Side-chain replacements in a nanobody against a PC4 domain protein

An isoleucine on a target strand, touched by two loops of the starting nanobody, marks this site. The target is the transcriptional coactivator p15 (PC4) C-terminal domain-containing protein from Verrucomicrobiota. Nothing here is measured: structures and outcomes are all predictions.

Target: MKLRQAQVWKVGSDYFRIVKLERLVVDYKSTPTHNAKEGIHVRTSKKEFCRLIKGAELVQSPKTP

Starting nanobody: EVQLVESGGGLVKPGGSLRLSCAASGRTSDIAAMAWFRQAPGKEREFVSAIDRGGSTQYADSVKGRFTISRDNAKNSLYLQMNSLRAEDTAVYYCAALLIYREGGRYIGKIYWGQGTLVTVSS

In silico complex, binder last:
């Protein structure tokens, strides 16, 4: 699975938007709608993030340059 | 389910300080992160600060260096120390919690909100 900045994943009732992506770390915001500006910022490992989104729907992905 | 109750709001002069508290109860073991948001009259609710279970903190640019978020895991309480307050900080401040739990073999994320506490910064 390839993570990219600005991807939005639907995880239950909330959407996890990737806002910063480092080699081993993901910063994401959890929001109640896929376009909401307000959200809770969480910094976690890529391993943990991938575990959380297992089976979740990717609802928004940026175009690859 | 989780319940969030804010306290500590009030009237303060510019340059002053306040400390907000938020007590969490219910399914607090599922809390992945907690945060403060604020909403000024006629404006959209905006992010202020967050702290996750691992202790990582984030701040909106407008409050960096003036506000400090912290929490007491034993009491399931969230705090916001607000220093060097300005008129622009006047708002209702909301405590929020992101819960992540398993249901039906998948993880569910959901944000819960408190009722808010009013902070007024005025001469």
């Amino acid at each position: 699975m390839k993570l990219r900045q600005a991807q939005v994943w639907k995880v239950g009732s909330d959407y996890f938007r990737i806002v910063k992506l480092e080699r081993l770390v993901v910063d994401y915001k959890s929001t109640p709608t896929h376009n909401a500006k307000e959200g809770i910022h969480v910094r976690t490992s890529k391993k943990e993030f991938c575990r959380l989104i297992k089976g979740a729907e990717l609802v928004q992905s940026p175009k690859t340059p | 389910e989780v319940q969030l109750v804010e306290s500590g709001g009030g009237l303060v002069k510019p340059g002053g300080s306040l400390r907000l508290s938020c007590a969490a109860s219910g399914r607090t073991s599922d809390i992945a992160a907690m945060a403060w948001f604020r909403q000024a009259p006629g404006k959209e609710r905006e992010f202020v600060s967050a702290i996750d279970r691992g202790g990582s903190t984030q701040y909106a640019d407008s409050v960096k260096g003036r506000f400090t978020i912290s929490r007491d895991n034993a009491k399931n309480s969230l705090y916001l120390q607000m220093n060097s307050l300005r008129a622009e900080d006047t708002a209702v401040y909301y405590c929020a919690a992101l819960l992540i739990y398993r249901e039906g073999g998948r993880y569910i994320g959901k944000i819960y909100w408190g009722q808010g506490t009013l902070v007024t910064v005025s001469s």

Numbering is sequential along each chain, not by an antibody scheme. Each variant is made from, and compared with, the incumbent, the best binder so far.

Q: What does p.Leu98Pro in CDR3 do?

A: Predicted binding is weaker. Leucine rests against target Ser30 and Ile40, while the proline variant has no reliable placement. Proline's shorter reach or constrained backbone may be responsible.

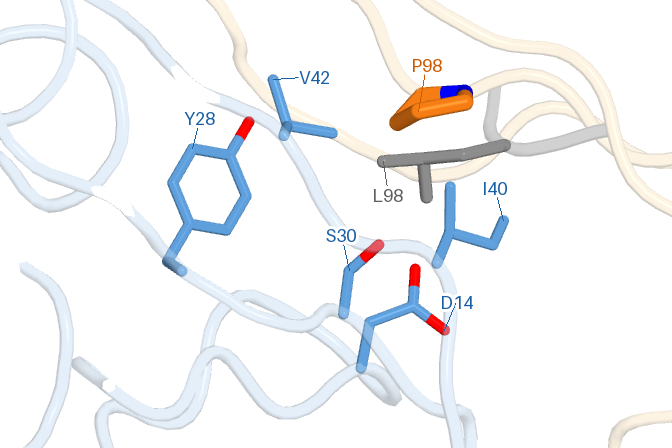
Position 98 in p.Leu98Pro, old side chain gray and new orange, with target residues including Ser30 and Ile40 in blue. These views use one predicted model apiece and draw its polar contacts as dashes; some don't hold up in repeat predictions, and the text doesn't count them.

Q: How does p.Ala96Leu, at the base of CDR3, fare?

A: It is far inferior by the score. Alanine only grazes target Ile40, and leucine leaves the binding mode uncertain, suggesting little spare room.

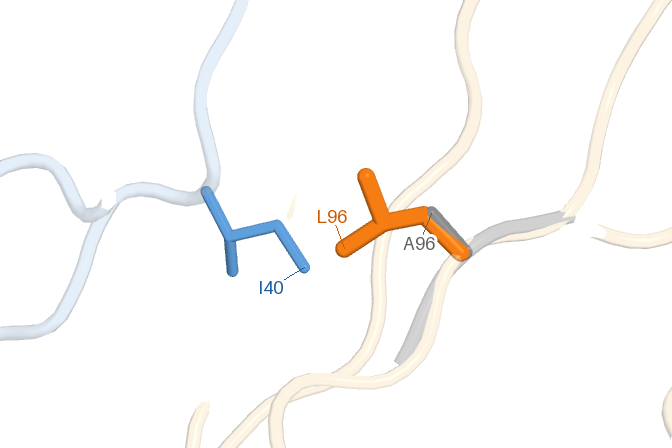
The p.Ala96Leu variant laid onto the earlier pose, with target Ile40.

Q: And p.Ala96Val?

A: Predicted affinity is lower. No dependable complex emerges, so even valine may be too bulky near target Ile40.

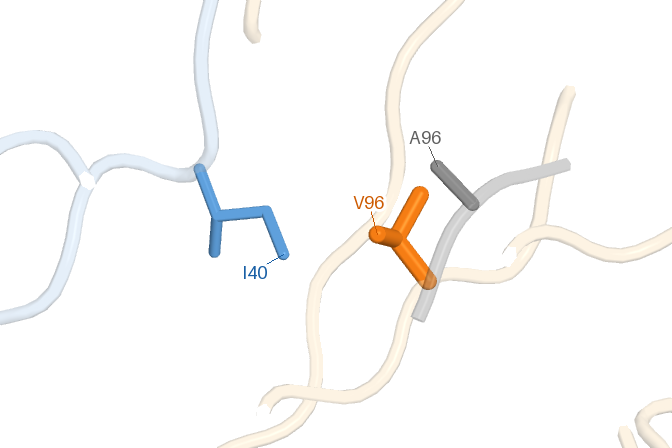
Replacement p.Ala96Val beside target Ile40.

Q: What follows from p.Leu98Ile?

A: Predicted binding is much weaker, and the pose is unresolved. Branching closer to the backbone probably spoils the fit that leucine has against target Ser30 and Ile40.

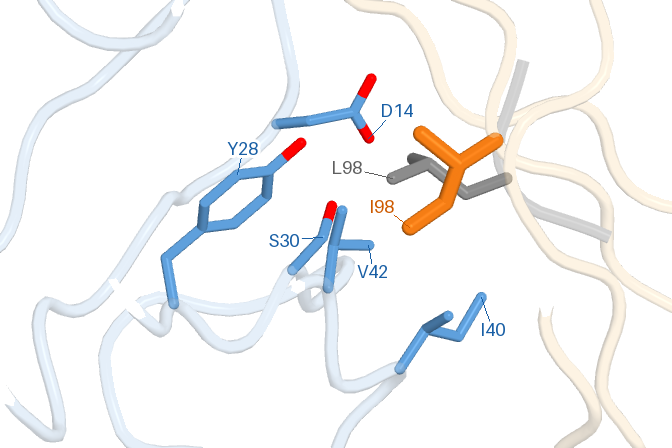
Replacement p.Leu98Ile with target Tyr28, Ser30 and Ile40.

Q: What is the effect of p.Lys110Thr in CDR3?

A: It is predicted to be harmless, but is not kept. Both residues merely brush target Ser13 and Asp14. Elsewhere, binder Asp52 loses its packing against target Val42.

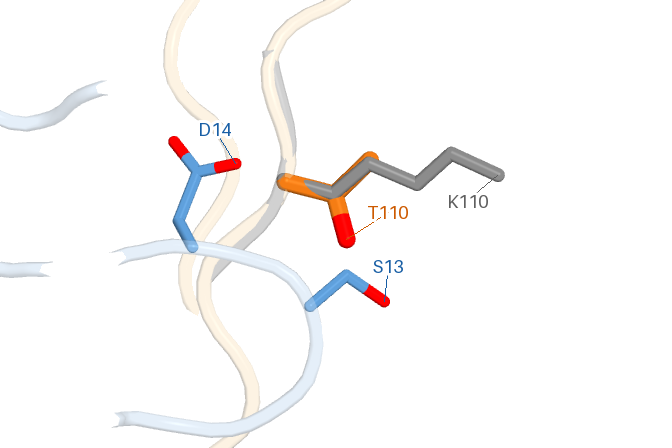
Replacement p.Lys110Thr near target Ser13 and Asp14.

Q: How does p.Gly109Tyr in CDR3 compare?

A: Predicted affinity is about level, and the incumbent stays. Glycine's backbone hydrogen bonds to target Val11, Ser13 and Asp14 give way to tyrosine packing on Leu52. The pose shifts, trading contacts with target Glu38, Gly39 and Val42 for Pro32 and Thr33, perhaps an even exchange.

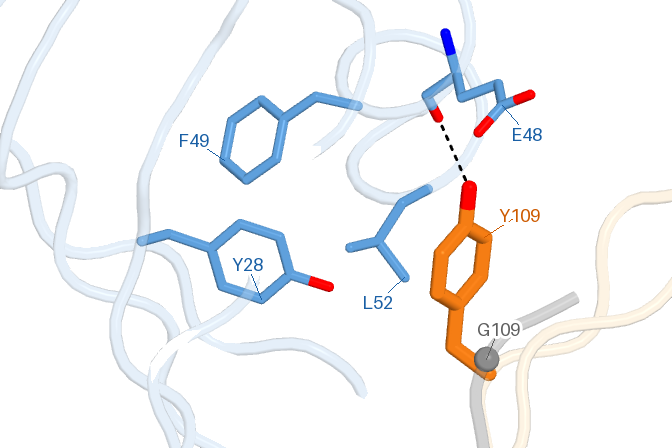
Replacement p.Gly109Tyr, the old binder laid onto the new pose, with target Phe49 and Leu52.

Q: What does p.Ala96Gly do?

A: Predicted binding is much stronger, and this variant becomes the incumbent. Glycine makes no steady contact, but the binder resettles: Ala50 meets target Ile40, Phe47 meets target Gly39, and Phe37 moves from target Glu38 and Gly39 to Pro32. Binder Asp52 leaves target Val42. Removing the methyl group plausibly makes room for Ile40, consistent with the valine and leucine results.

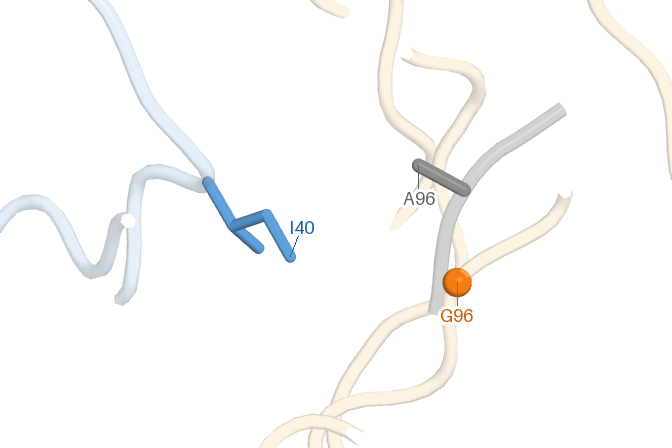
Replacement p.Ala96Gly beside target Ile40.

Q: How does the CDR3 pair p.Tyr107Thr/p.Gly109Ala fare?

A: It roughly ties by the score and is not retained. Threonine swaps tyrosine's hydrogen bond to target Arg51 for one to Glu48, and alanine lies against target Phe16 and Leu52. The framework gains contacts, but binder Leu98 loses target Phe16 and Ser30, possibly offsetting them.

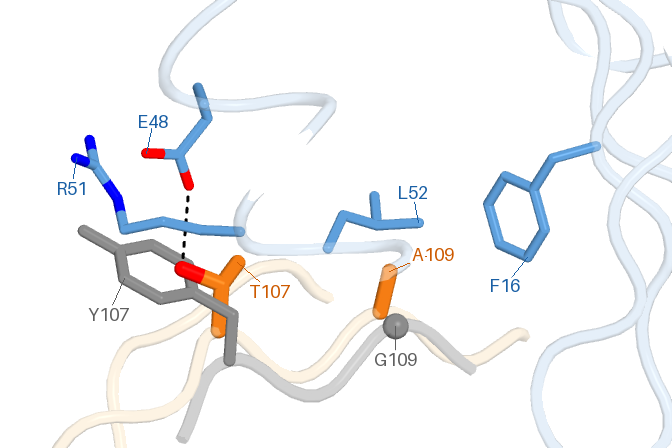
Replacements p.Tyr107Thr/p.Gly109Ala with target Phe16, Glu48, Arg51 and Leu52.

Q: What about p.Gln58His in CDR2?

A: It is predicted to be harmful. Glutamine hydrogen-bonds to the backbone of target His41. Histidine also bonds to His41, but the pose shifts and the contacts that arrived with Gly96 disappear, which may outweigh gains elsewhere.

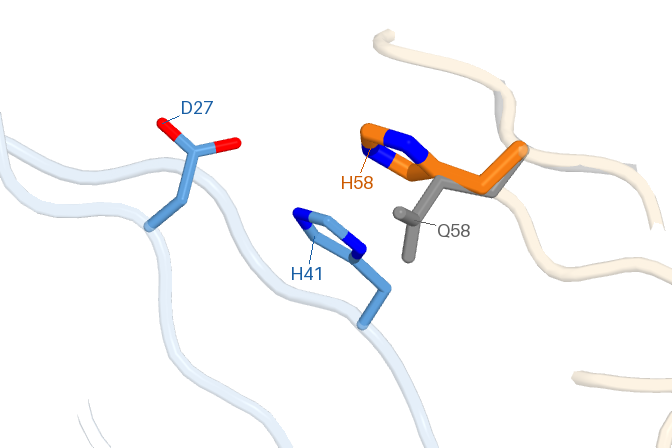
Replacement p.Gln58His, the old binder laid onto the new pose, with target Asp27 and His41.

Q: What comes of p.Ala50Met/p.Ile111Tyr, in CDR2 and CDR3?

A: Predicted affinity is far lower, with no trustworthy pose. Both original residues touch target Ile40, so either larger side chain could crowd it.

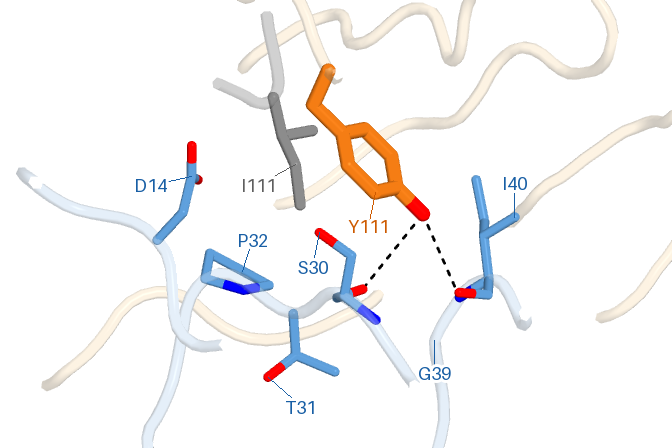
The pair's p.Ile111Tyr replacement with target Asp14, Gly39 and Ile40.

Q: And p.Ile111Tyr alone?

A: It is predicted to be very harmful, even without Met50. Isoleucine nestles among target Asp14, Ser30, Thr31 and Ile40, its backbone hydrogen-bonding to Asp14. With tyrosine the binder cannot be placed confidently, probably because the ring does not fit.

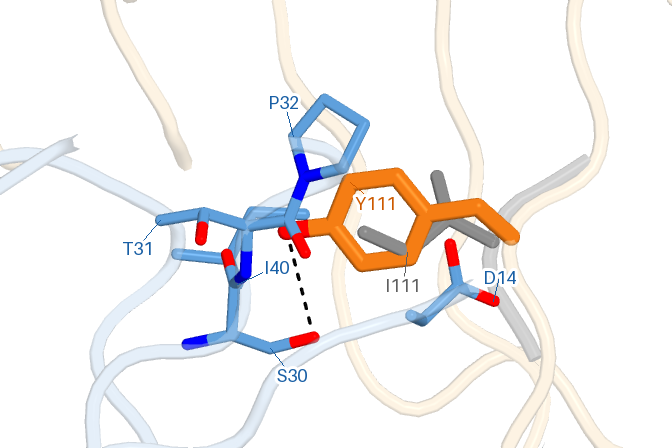
Replacement p.Ile111Tyr with target Asp14, Ser30, Thr31 and Ile40.

Q: How does p.Tyr107Gln/p.Gly109Leu compare?

A: By the score it is far inferior, and its docking is uncertain. In the incumbent, tyrosine bonds to target Arg51 and glycine skims target Val11, Phe16 and Leu52. Neither replacement can be blamed separately.

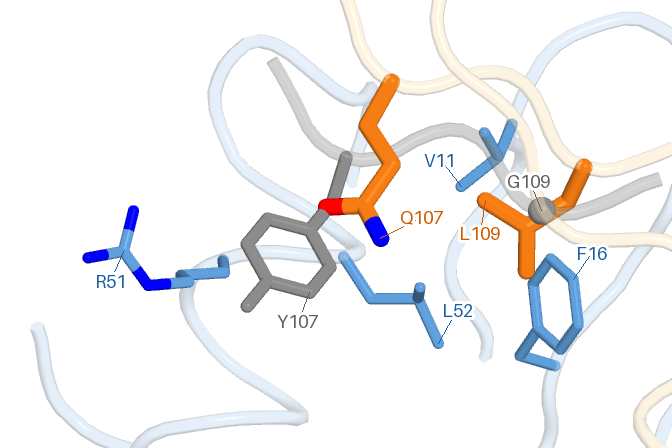
Replacements p.Tyr107Gln/p.Gly109Leu with target Val11, Phe16, Arg51 and Leu52.

Q: What does p.Gln58Val do?

A: Predicted binding is much weaker, without a settled pose. Short, nonpolar valine presumably cannot reproduce glutamine's packing and hydrogen bond at target His41.

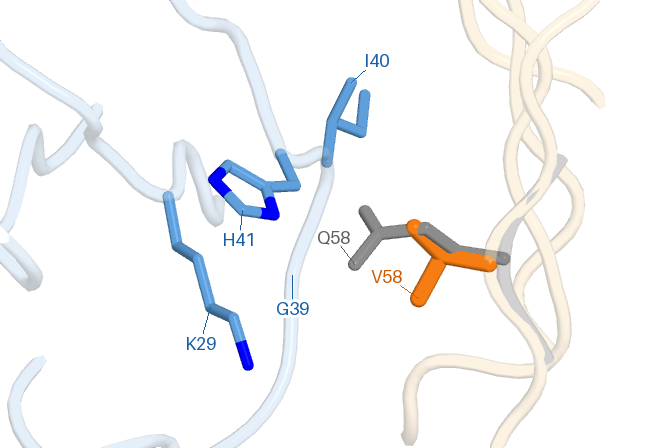
The p.Gln58Val variant laid onto the earlier pose, with target Ile40 and His41.

Q: What follows from p.Asp52Glu in CDR2?

A: Predicted affinity is higher, and Glu52 joins Gly96 in the incumbent. Aspartate has no steady contact at this stage, whereas glutamate lies against target Val42 and hydrogen-bonds to the Arg43 backbone. Its extra methylene likely supplies the reach, although binder Gln58 loses its bond to target His41.

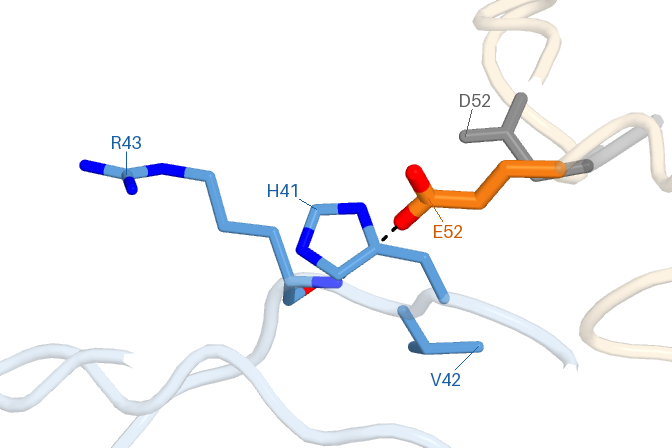
Replacement p.Asp52Glu with target His41, Val42 and Arg43.

Q: How does p.Gln58His fare alongside Glu52?

A: It is again inferior by the score. Either residue leans on target His41, which binder Glu52 now also touches. Binder Asp61 loses a backbone hydrogen bond to target Glu38, a possible cause.

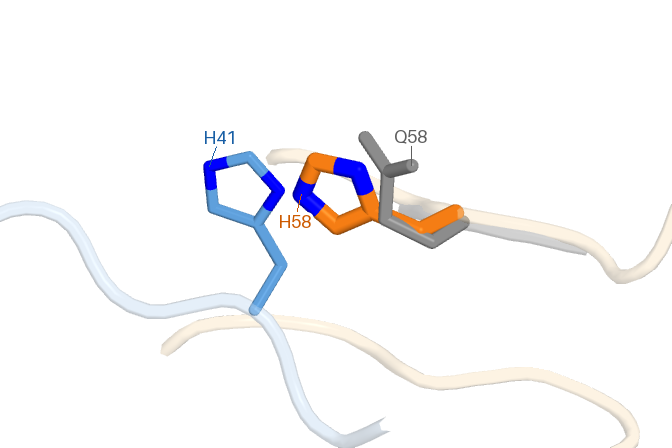
Replacement p.Gln58His beside target His41.

Q: What about p.Ala35Met in CDR1?

A: It is predicted to be severely harmful. Alanine sits directly against target Ile40, and methionine yields no convincing complex, probably by overfilling that space.

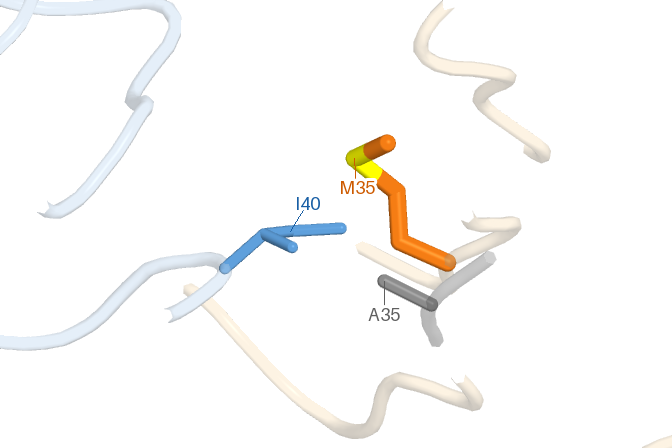
Replacement p.Ala35Met beside target Ile40.

Q: What comes of p.Gln58His/p.Tyr107Thr?

A: Predicted binding is stronger, and both replacements enter the incumbent. Since His58 alone ranks lower, Thr107 evidently supplies the gain in this setting. The contacts do not explain it: position 58 still touches target His41, position 107 still touches target Arg51 and Leu52, and binder Asp61 again loses its bond.

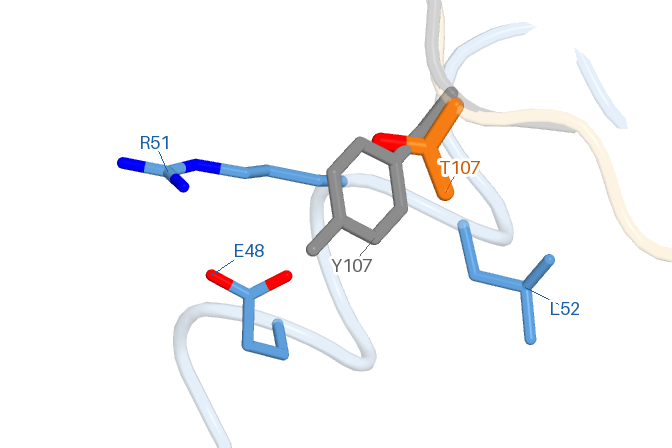
The pair's p.Tyr107Thr replacement with target Glu48, Arg51 and Leu52.

Q: What is the effect of p.Gly109Ile?

A: Predicted affinity is much lower. Glycine lightly touches target Val11, Asp14, Phe16 and Leu52, while isoleucine leaves no reliable pose. Because tyrosine is tolerated in the starting design, shape or context may matter more than size.

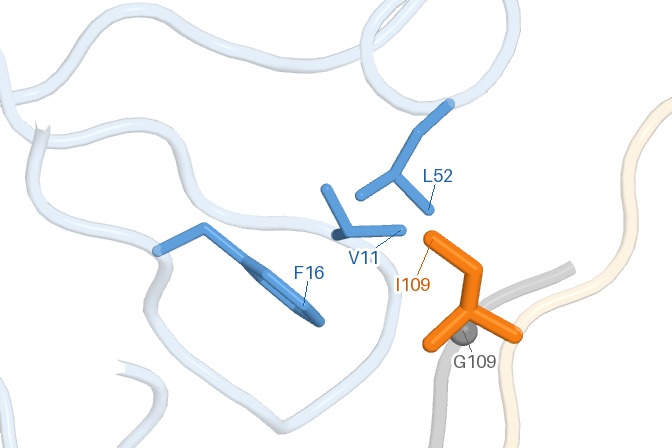
The p.Gly109Ile variant laid onto the earlier pose, with target Val11, Phe16 and Leu52.

The best design overall is p.Asp52Glu/p.Gln58His/p.Ala96Gly/p.Tyr107Thr, far superior to the start by the score and with a confidently modelled interface.

Its sequence: EVQLVESGGGLVKPGGSLRLSCAASGRTSDIAAMAWFRQAPGKEREFVSAIERGGSTHYADSVKGRFTISRDNAKNSLYLQMNSLRAEDTAVYYCGALLIYREGGRTIGKIYWGQGTLVTVSS

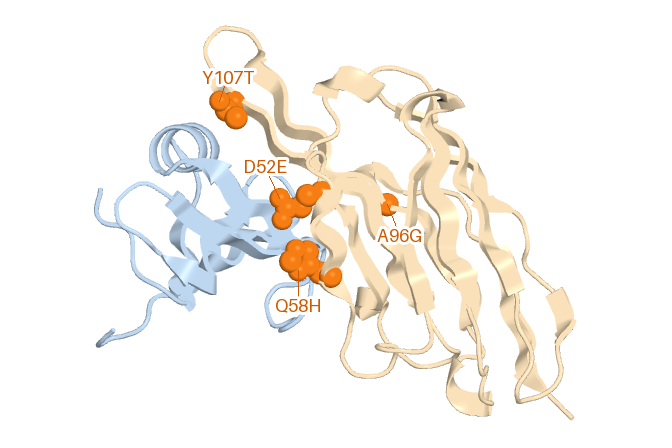
The final complex, target pale blue and binder pale orange, with side chains that differ from the start as orange spheres.

The predictions favor a close, nonpolar fit around target Ile40: small residues at binder positions 35 and 50, glycine at 96, leucine at 98 and isoleucine at 111. Framework Phe37, Phe47 and Trp113 extend this surface over target Pro32, Glu38 and Gly39. Toward the edges, they favor a glutamate at binder position 52 that reaches the target Arg43 backbone, and Thr107 against target Arg51 and Leu52. Position 58 covers target His41 with glutamine or, when paired with Thr107, histidine.

They disfavor added bulk at 35, 96 and 111, proline or isoleucine at 98, valine at 58, and isoleucine, possibly also leucine, at 109. Binder Asp61 and Arg102 remain near like charges, target Glu38 and Arg51 respectively, and the value of relieving those pairings is untested.